A phenylalanine on a strand, amid a patchwork of acidic and basic side chains, marks this site on a YhcH/YjgK/YiaL family protein from Alistipes indistinctus. The binder is a 69-residue helical miniprotein. Nothing here has been made or tested, so every structure and binding effect is a prediction.

Target sequence: MVLDTLTNLPSYNALNSHFAKVCAYLKEAHLSGLPEGRYPIDGDNAYLMISERDLKKPADAALEVHDRYIDIQIVLSGREGFGWKDRSRCAAPRGAMNTEKDVMFYDDEPSTYFTLGEGEIGIFFPQDAHAPLVGDGRVKKAVVKVKVE

Starting binder: QYRPYSDEEFERRFEEALEEARRMLREEGGGEGEPPRDEIYDRAYDIMEVRLDDQQSADFLEYYKRLRQ

Modelled complex:
């Protein structure tokens, strides 16, 4: 897992060959001005989702994992809480991997909680079980999906 | 912890997404004619995906498959 600012995202370009194109796209995108929607970046290799969401209590935020995509989650407005746990330590699956949605859930309690503010990012790899949308109020966020190599 | 949306709740939300999708497609096509039904449904699905969290989106996919059978 990486916690940082959006400005520092290019520092991680060595981690995945698609990150450089993602960084170039995000530099030009004016994310805070984008309406909710799904935006292509690089075909199946990378795409962006912009959404506004109500936050939820920790008990309502399940840990999730992805097999085929890395999440770059970016807070655009408000504050978003997250739970995190190492996937290998999750013992309570809520079902099987949904291969069409590239998502699996766990009922395990997160081992760590943290909060991201405006302009801050979390990068979640397949080994990072994460529970987004924790808190009170609303958030506007971007999620970039980047294909694992 | 997690309480899934009922089929009724998905139906209500999807009907709203269908109306928005239809309006957007008519505007994109210059305001004339009814957009093809499959295009309206595809656009409405994308609207739902943006509005739902990941668990709700996975549940909606199963609802959507039943609807399109």
């Amino acid at each position: 897992m990486v916690l940082d600012t959006l400005t520092n995202l290019p520092s991680y370009n060595a981690l995945n060959s698609h990150f450089a194109k993602v960084c170039a796209y995000l530099k030009e995108a004016h994310l805070s001005g984008l309406p909710e929607g799904r935006y292509p970046i690089d075909g199946d290799n990378a795409y962006l989702m912009i959404s506004e969401r109500d936050l939820k209590k920790p008990a309502d935020a399940a840990l999730e994992v992805h097999d085929r995509y890395i999440d770059i989650q970016i807070v655009l407005s408000g504050r978003e809480g997250f739970g995190w746990k190492d996937r290998s330590r999750c013992a309570a699956p809520r079902g099987a991997m949904n291969t069409e949605k590239d998502v699996m859930f766990y009922d395990d309690e997160p081992s760590t909680y943290f909060t991201l503010g405006e302009g801050e990012i979390g990068i979640f790899f397949p080994q990072d079980a994460h529970a987004p949308l924790v808190g009170d109020g609303r958030v506007k966020k971007a999620v970039v999906k980047v294909k694992v190599e | 912890q997690y309480r899934p949306y009922s089929d009724e709740e998905f139906e209500r939300r999807f009907e709203e997404a269908l109306e928005e999708a239809r309006r957007m497609l008519r505007e994109e096509g210059g305001g004339e004619g009814e957009p093809p039904r499959d295009e309206i449904y595809d656009r409405a699905y994308d609207i739902m995906e943006v509005r739902l969290d990941d668990q709700q989106s996975a549940d909606f996919l199963e609802y959507y498959k039943r609807l399109r059978q």

The first candidate carries Y2H and E62R. Binder Y2 grazes target R94, while E62 sits near the like charge of target E100. Predicted affinity is lower than for the starting design, which remains the running best. Neither new residue holds a steady contact, and binder D53 loses its salt bridge to target K56. Removing an apparent repulsion does not guarantee a gain.

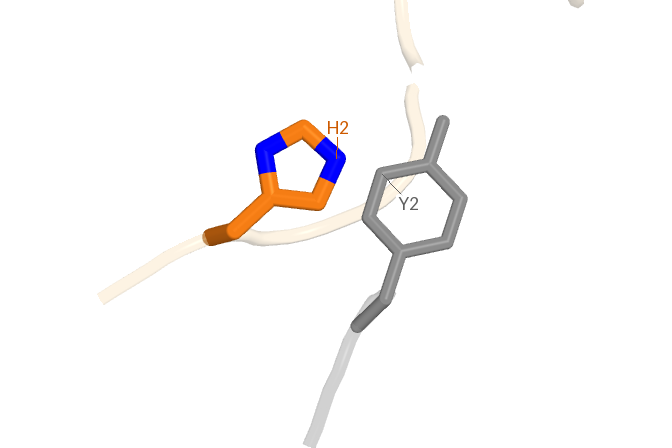
Y2H, with the old binder overlaid on the new pose, follows the scheme of gray for old side chains, orange for new and blue for target residues, though none is near enough to draw here. Here and below, any dashes link polar atoms that lie close in one sampled model; the text counts only contacts that most of the models share.

Next, S57A removes a third-helix hydroxyl that hydrogen-bonds to target K101. Predicted binding is about the same, and the running best stands. Alanine only brushes the lysine, so that bond seems dispensable.

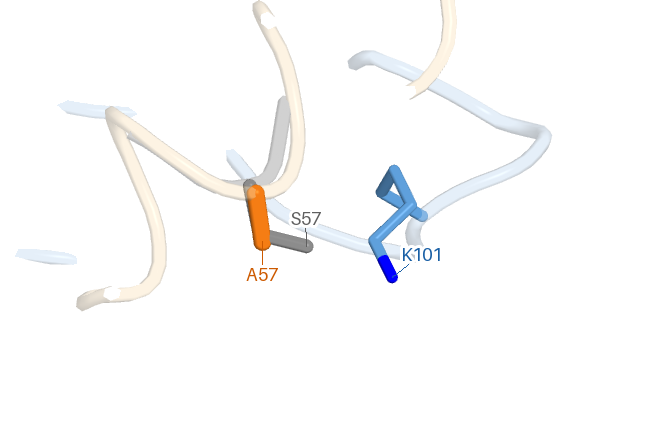
S57A beside target K101.

Q1G, Q55R and Q56E come together. Binder Q1 lightly touches target A59 and D60, Q55 hydrogen-bonds to target R94 and rests on the phenylalanine, F105, and Q56 has no steady partner. The calculation disfavors this candidate. It yields no reliable pose, so contacts cannot identify the cause.

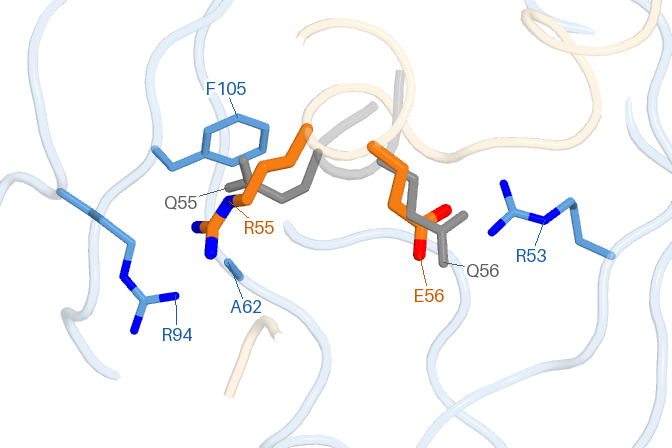
Q55R and Q56E with target R53, A62, R94 and F105.

D53N neutralizes the aspartate in the loop between the binder's second and third helices, which pairs with target K56. The candidate is expected to be a far weaker binder, and its placement becomes uncertain. Asparagine keeps nearly the same shape, so the negative charge is probably what matters.

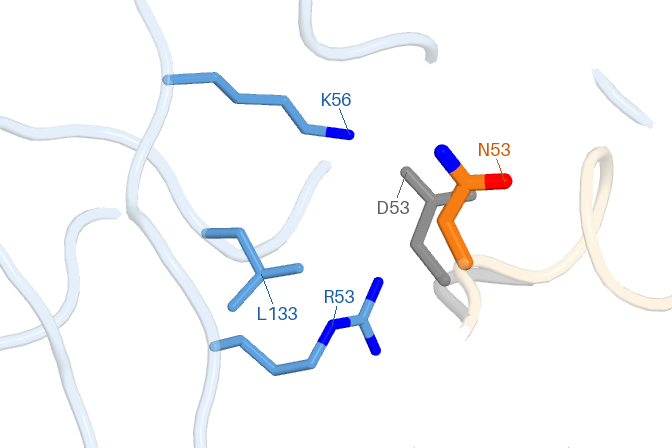
D53N with target R53, K56 and L133.

Another candidate combines Q1G, D54S and S57A. Besides the Q1 and S57 contacts already described, binder D54 lies against target F105 and the similarly charged E64. Predicted affinity is higher, and all three replacements enter the running best. S54 hydrogen-bonds to E64 while staying on F105, and G1 makes backbone hydrogen bonds with target A59 and D60. Trading repulsion for a hydrogen bond is a plausible benefit, but it cannot be separated from the change at the N terminus.

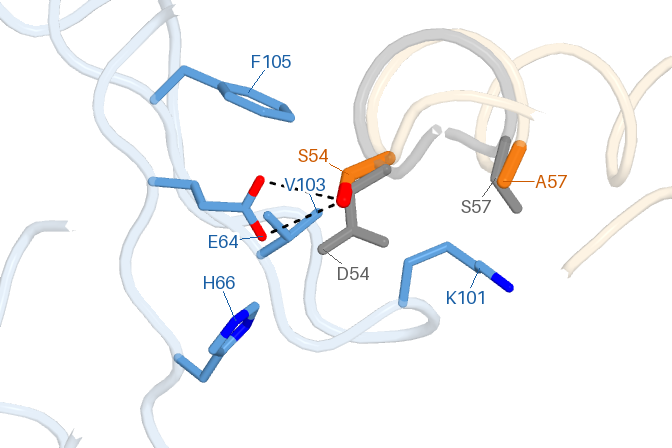
D54S and S57A with target E64, K101, V103 and F105.

D46N and Q55R alter a second-helix aspartate lying against target R38 and the glutamine resting on target F105. This is a poorer predicted binder and is dropped. Both contacts persist, but R55 brings positive charge near target R94, and N46 offers R38 no opposite charge. Either could cost something.

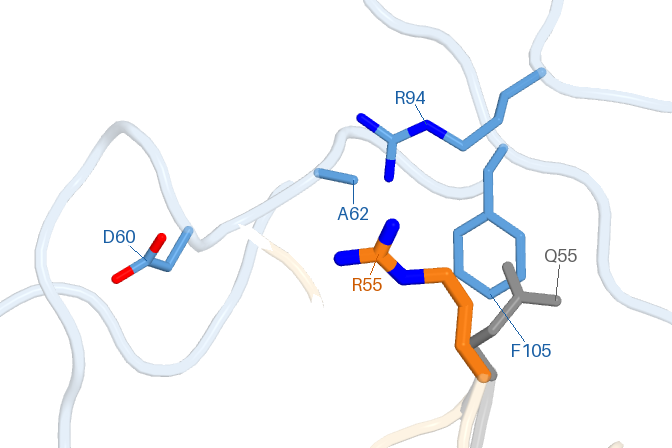
Q55R with target D60, A62, R94 and F105.

Y5L is then paired with Q55R. Binder Y5, in the N-terminal loop, has no steady target contact, and Q55 again rests on target F105. The pair is predicted to bind much more weakly. L5 finds no partner, while R55 presses against both F105 and the positive target R94. Repulsion may contribute, though the leucine could also act indirectly.

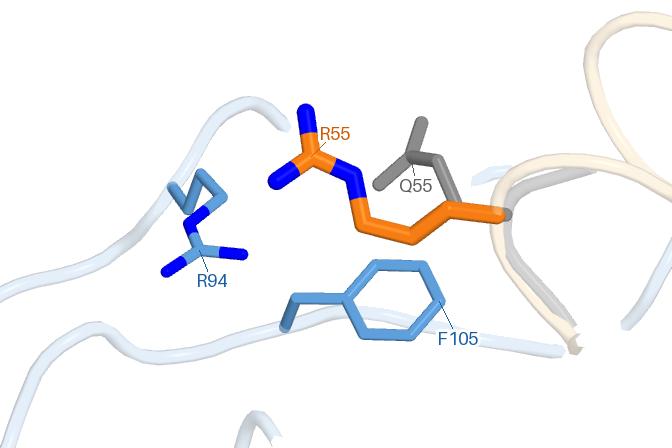
Q55R between target R94 and F105.

E49D shortens a second-helix glutamate that forms salt bridges with target R38 and K101, and A58V enlarges an alanine touching K101. The calculation favors this candidate, which becomes the running best. D49 keeps only the K101 bridge, V58 reaches target F105 as well as K101, and binder V50 regains a backbone hydrogen bond to target R53. The extra nonpolar contact may help, although neither replacement is tested alone.

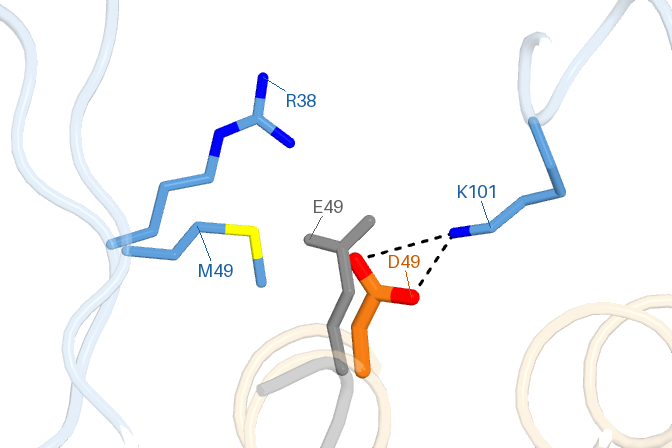
E49D with target R38, M49 and K101.

Q55R is now made by itself, replacing the glutamine on target F105. Predicted affinity is far lower, and the running best is kept. No trustworthy pose emerges, so there are no contacts to explain why this background rejects arginine.

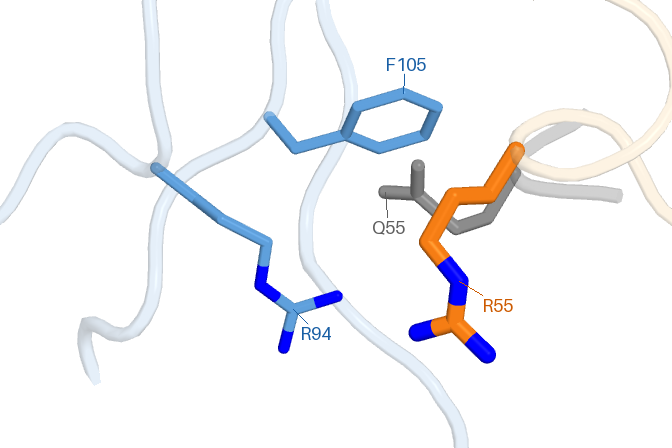
Q55R, overlaid on the earlier design's pose, with target R94 and F105.

D49E and L52D change the aspartate paired with target K101 and a loop leucine whose backbone hydrogen-bonds to target R53. The result is a much poorer predicted binder, with no dependable pose. Earlier designs accommodated glutamate at 49, so suspicion leans toward L52D, which might disturb the loop by putting charge in place of a nonpolar group.

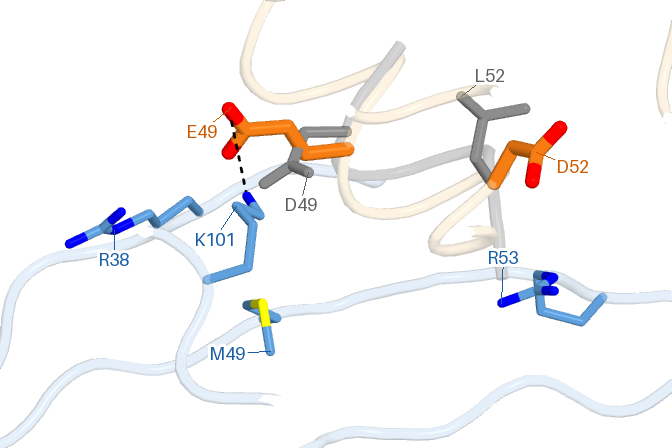
D49E and L52D with target R38, M49, R53 and K101.

E27I and I47L affect the binder's first and second helices, where neither old residue steadily touches the target. This candidate is expected to be a stronger binder and takes over as the running best. I27 still has no partner, but L47 lies against target E36. Binder R51 also settles against E36, D46 against target R38, and V50 against target M49, while V50 leaves E36. The pair may subtly reseat the second helix.

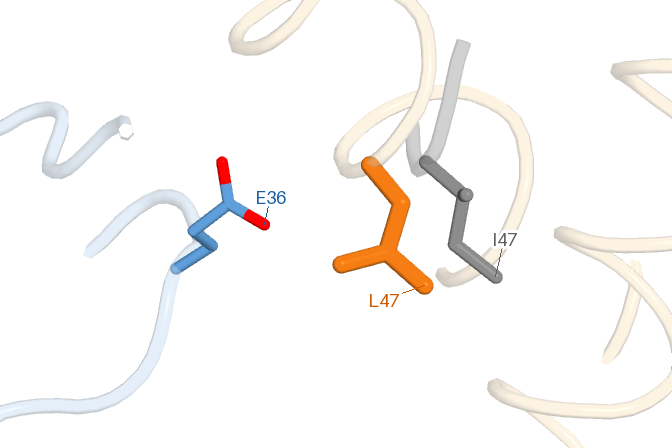
I47L beside target E36.

On this background, Q55R again replaces the glutamine lying on target F105. The candidate is predicted to bind more tightly, and R55 joins the running best. Arginine keeps the F105 contact, with no close approach to target R94. Its flat, charged end can suit an aromatic ring, and the preceding replacements may let it avoid the neighboring positive charge. The contacts do not establish this, but the same replacement has given opposite predictions in closely related binders.

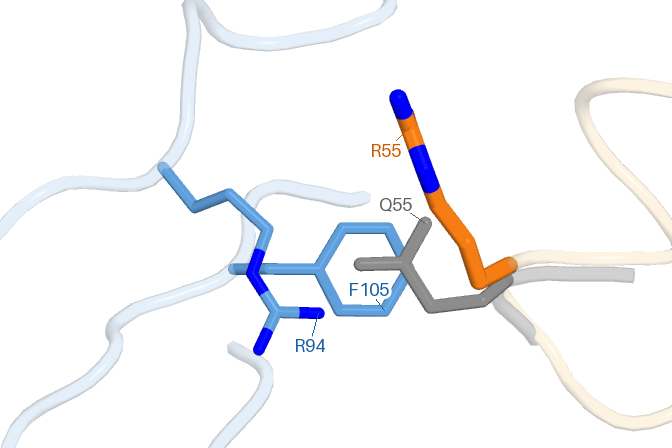
Q55R with target R94 and F105.

R51E, S54A and E62L are tried together. Binder R51 forms a salt bridge with target E36 and a backbone hydrogen bond to target R53. S54 hydrogen-bonds to target E64 and touches F105, and E62 is near target E100. The calculation strongly disfavors the combination and cannot place it with confidence. A salt bridge and a hydrogen-bonding hydroxyl are removed at once, leaving the cause open.

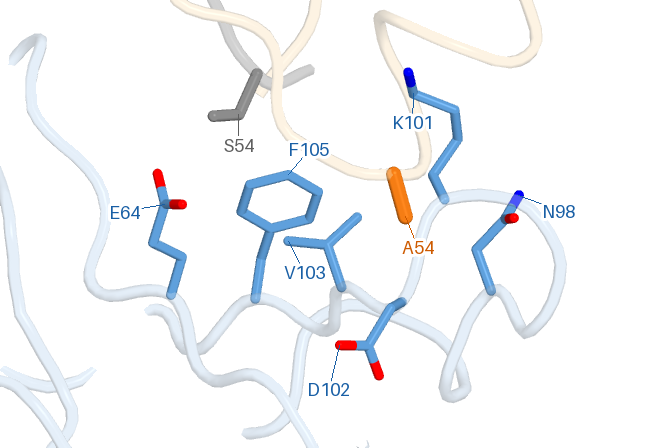
S54A, overlaid on the earlier design's pose, with target E64, K101, V103 and F105.

R51E alone reverses the charge paired with target E36. Predicted affinity is far lower, again without a reliable pose. Glutamate would face another acid, likely turning attraction into repulsion. This replacement could account for the previous result, which therefore says little about S54A or E62L.

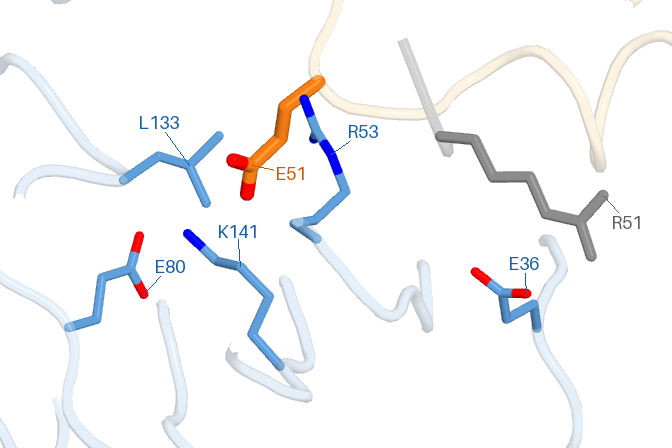
R51E, overlaid on the earlier design's pose, with target E36, R53, E80 and K141.

The next candidate has M24L, R55V and V58Y. Binder M24 skims target P35 and E36, R55 rests on target F105, and V58 on target K101. It is expected to be a much weaker binder. L24 has no steady contact, V55 still touches F105, and Y58 meets target N98 instead of K101. Binder V50 also loses a backbone hydrogen bond to target S51. Tyrosine may be too bulky here, but the three effects are entangled.

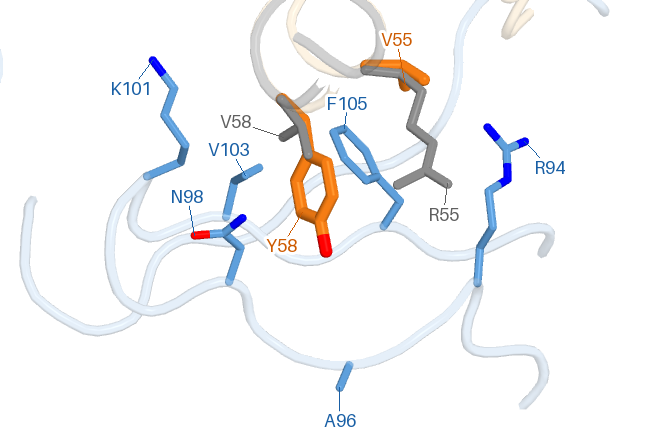
V58Y and R55V with target R94, N98, K101 and F105.

Y5L by itself replaces the loop tyrosine that has no steady target partner. The candidate is predicted to bind far more weakly. Leucine has no partner either, yet binder G1 loses its bond to target D60, L47 leaves target E36, and V50 loses its bond to target S51. Tyrosine may support the binder's own structure, which would also fit the earlier result for Y5L with Q55R.

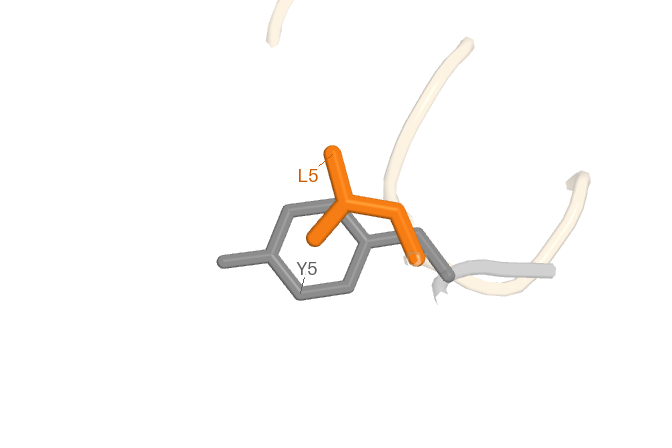
Y5L, with the old binder overlaid on the new pose and no target residue near enough to draw.

R51E and L61N change the arginine paired with target E36 and a third-helix leucine lying against target E100 and K101. This is a far poorer predicted binder, with an uncertain pose. Since R51E alone does the same, the value of L61 remains unresolved.

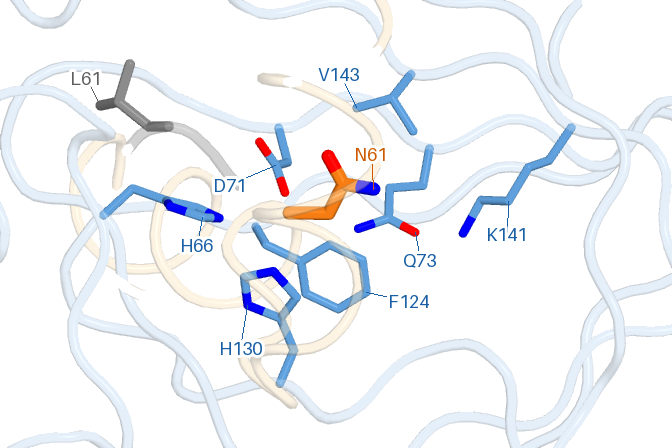
L61N, overlaid on the earlier design's pose, with target residues including H66, F124, H130 and V143.

The best design overall carries Q1G, E27I, I47L, E49D, D54S, Q55R, S57A and A58V. Its predicted affinity is far higher than that of the start, and its interface is modelled with confidence.

Final binder: GYRPYSDEEFERRFEEALEEARRMLRIEGGGEGEPPRDEIYDRAYDLMDVRLDSRQAVDFLEYYKRLRQ

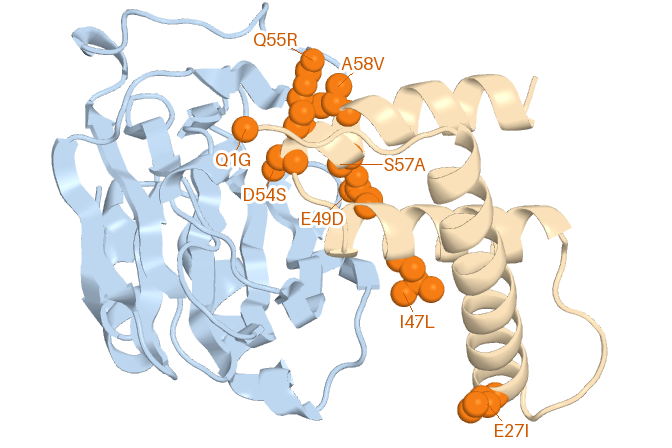
The final complex, with the target in pale blue, the binder in pale orange and changed side chains as orange spheres.

The predictions most clearly favor complementary charges around the binder's short loop: arginine at 51 for target E36 and aspartate at 53 for target K56. Binder D49 and K65 add salt bridges to target K101 and E100, while the backbone from 50 to 52 hydrogen-bonds to target S51 and R53.

The favored designs also put a small hydrogen-bonding side chain at 54 beside target E64, and moderate nonpolar ones at 47 against target E36 and at 58 and 61 against target K101, though none of these is tested alone. At 55, facing target F105, arginine is favored only once E27I and I47L are present, where it appears to stay clear of target R94.

The calculations argue against reversing the charge at 51, neutralizing 53, or exchanging Y5 for leucine, even though that tyrosine makes no steady target contact. More tentatively, they discourage an acid at 52 and a bulky ring at 58.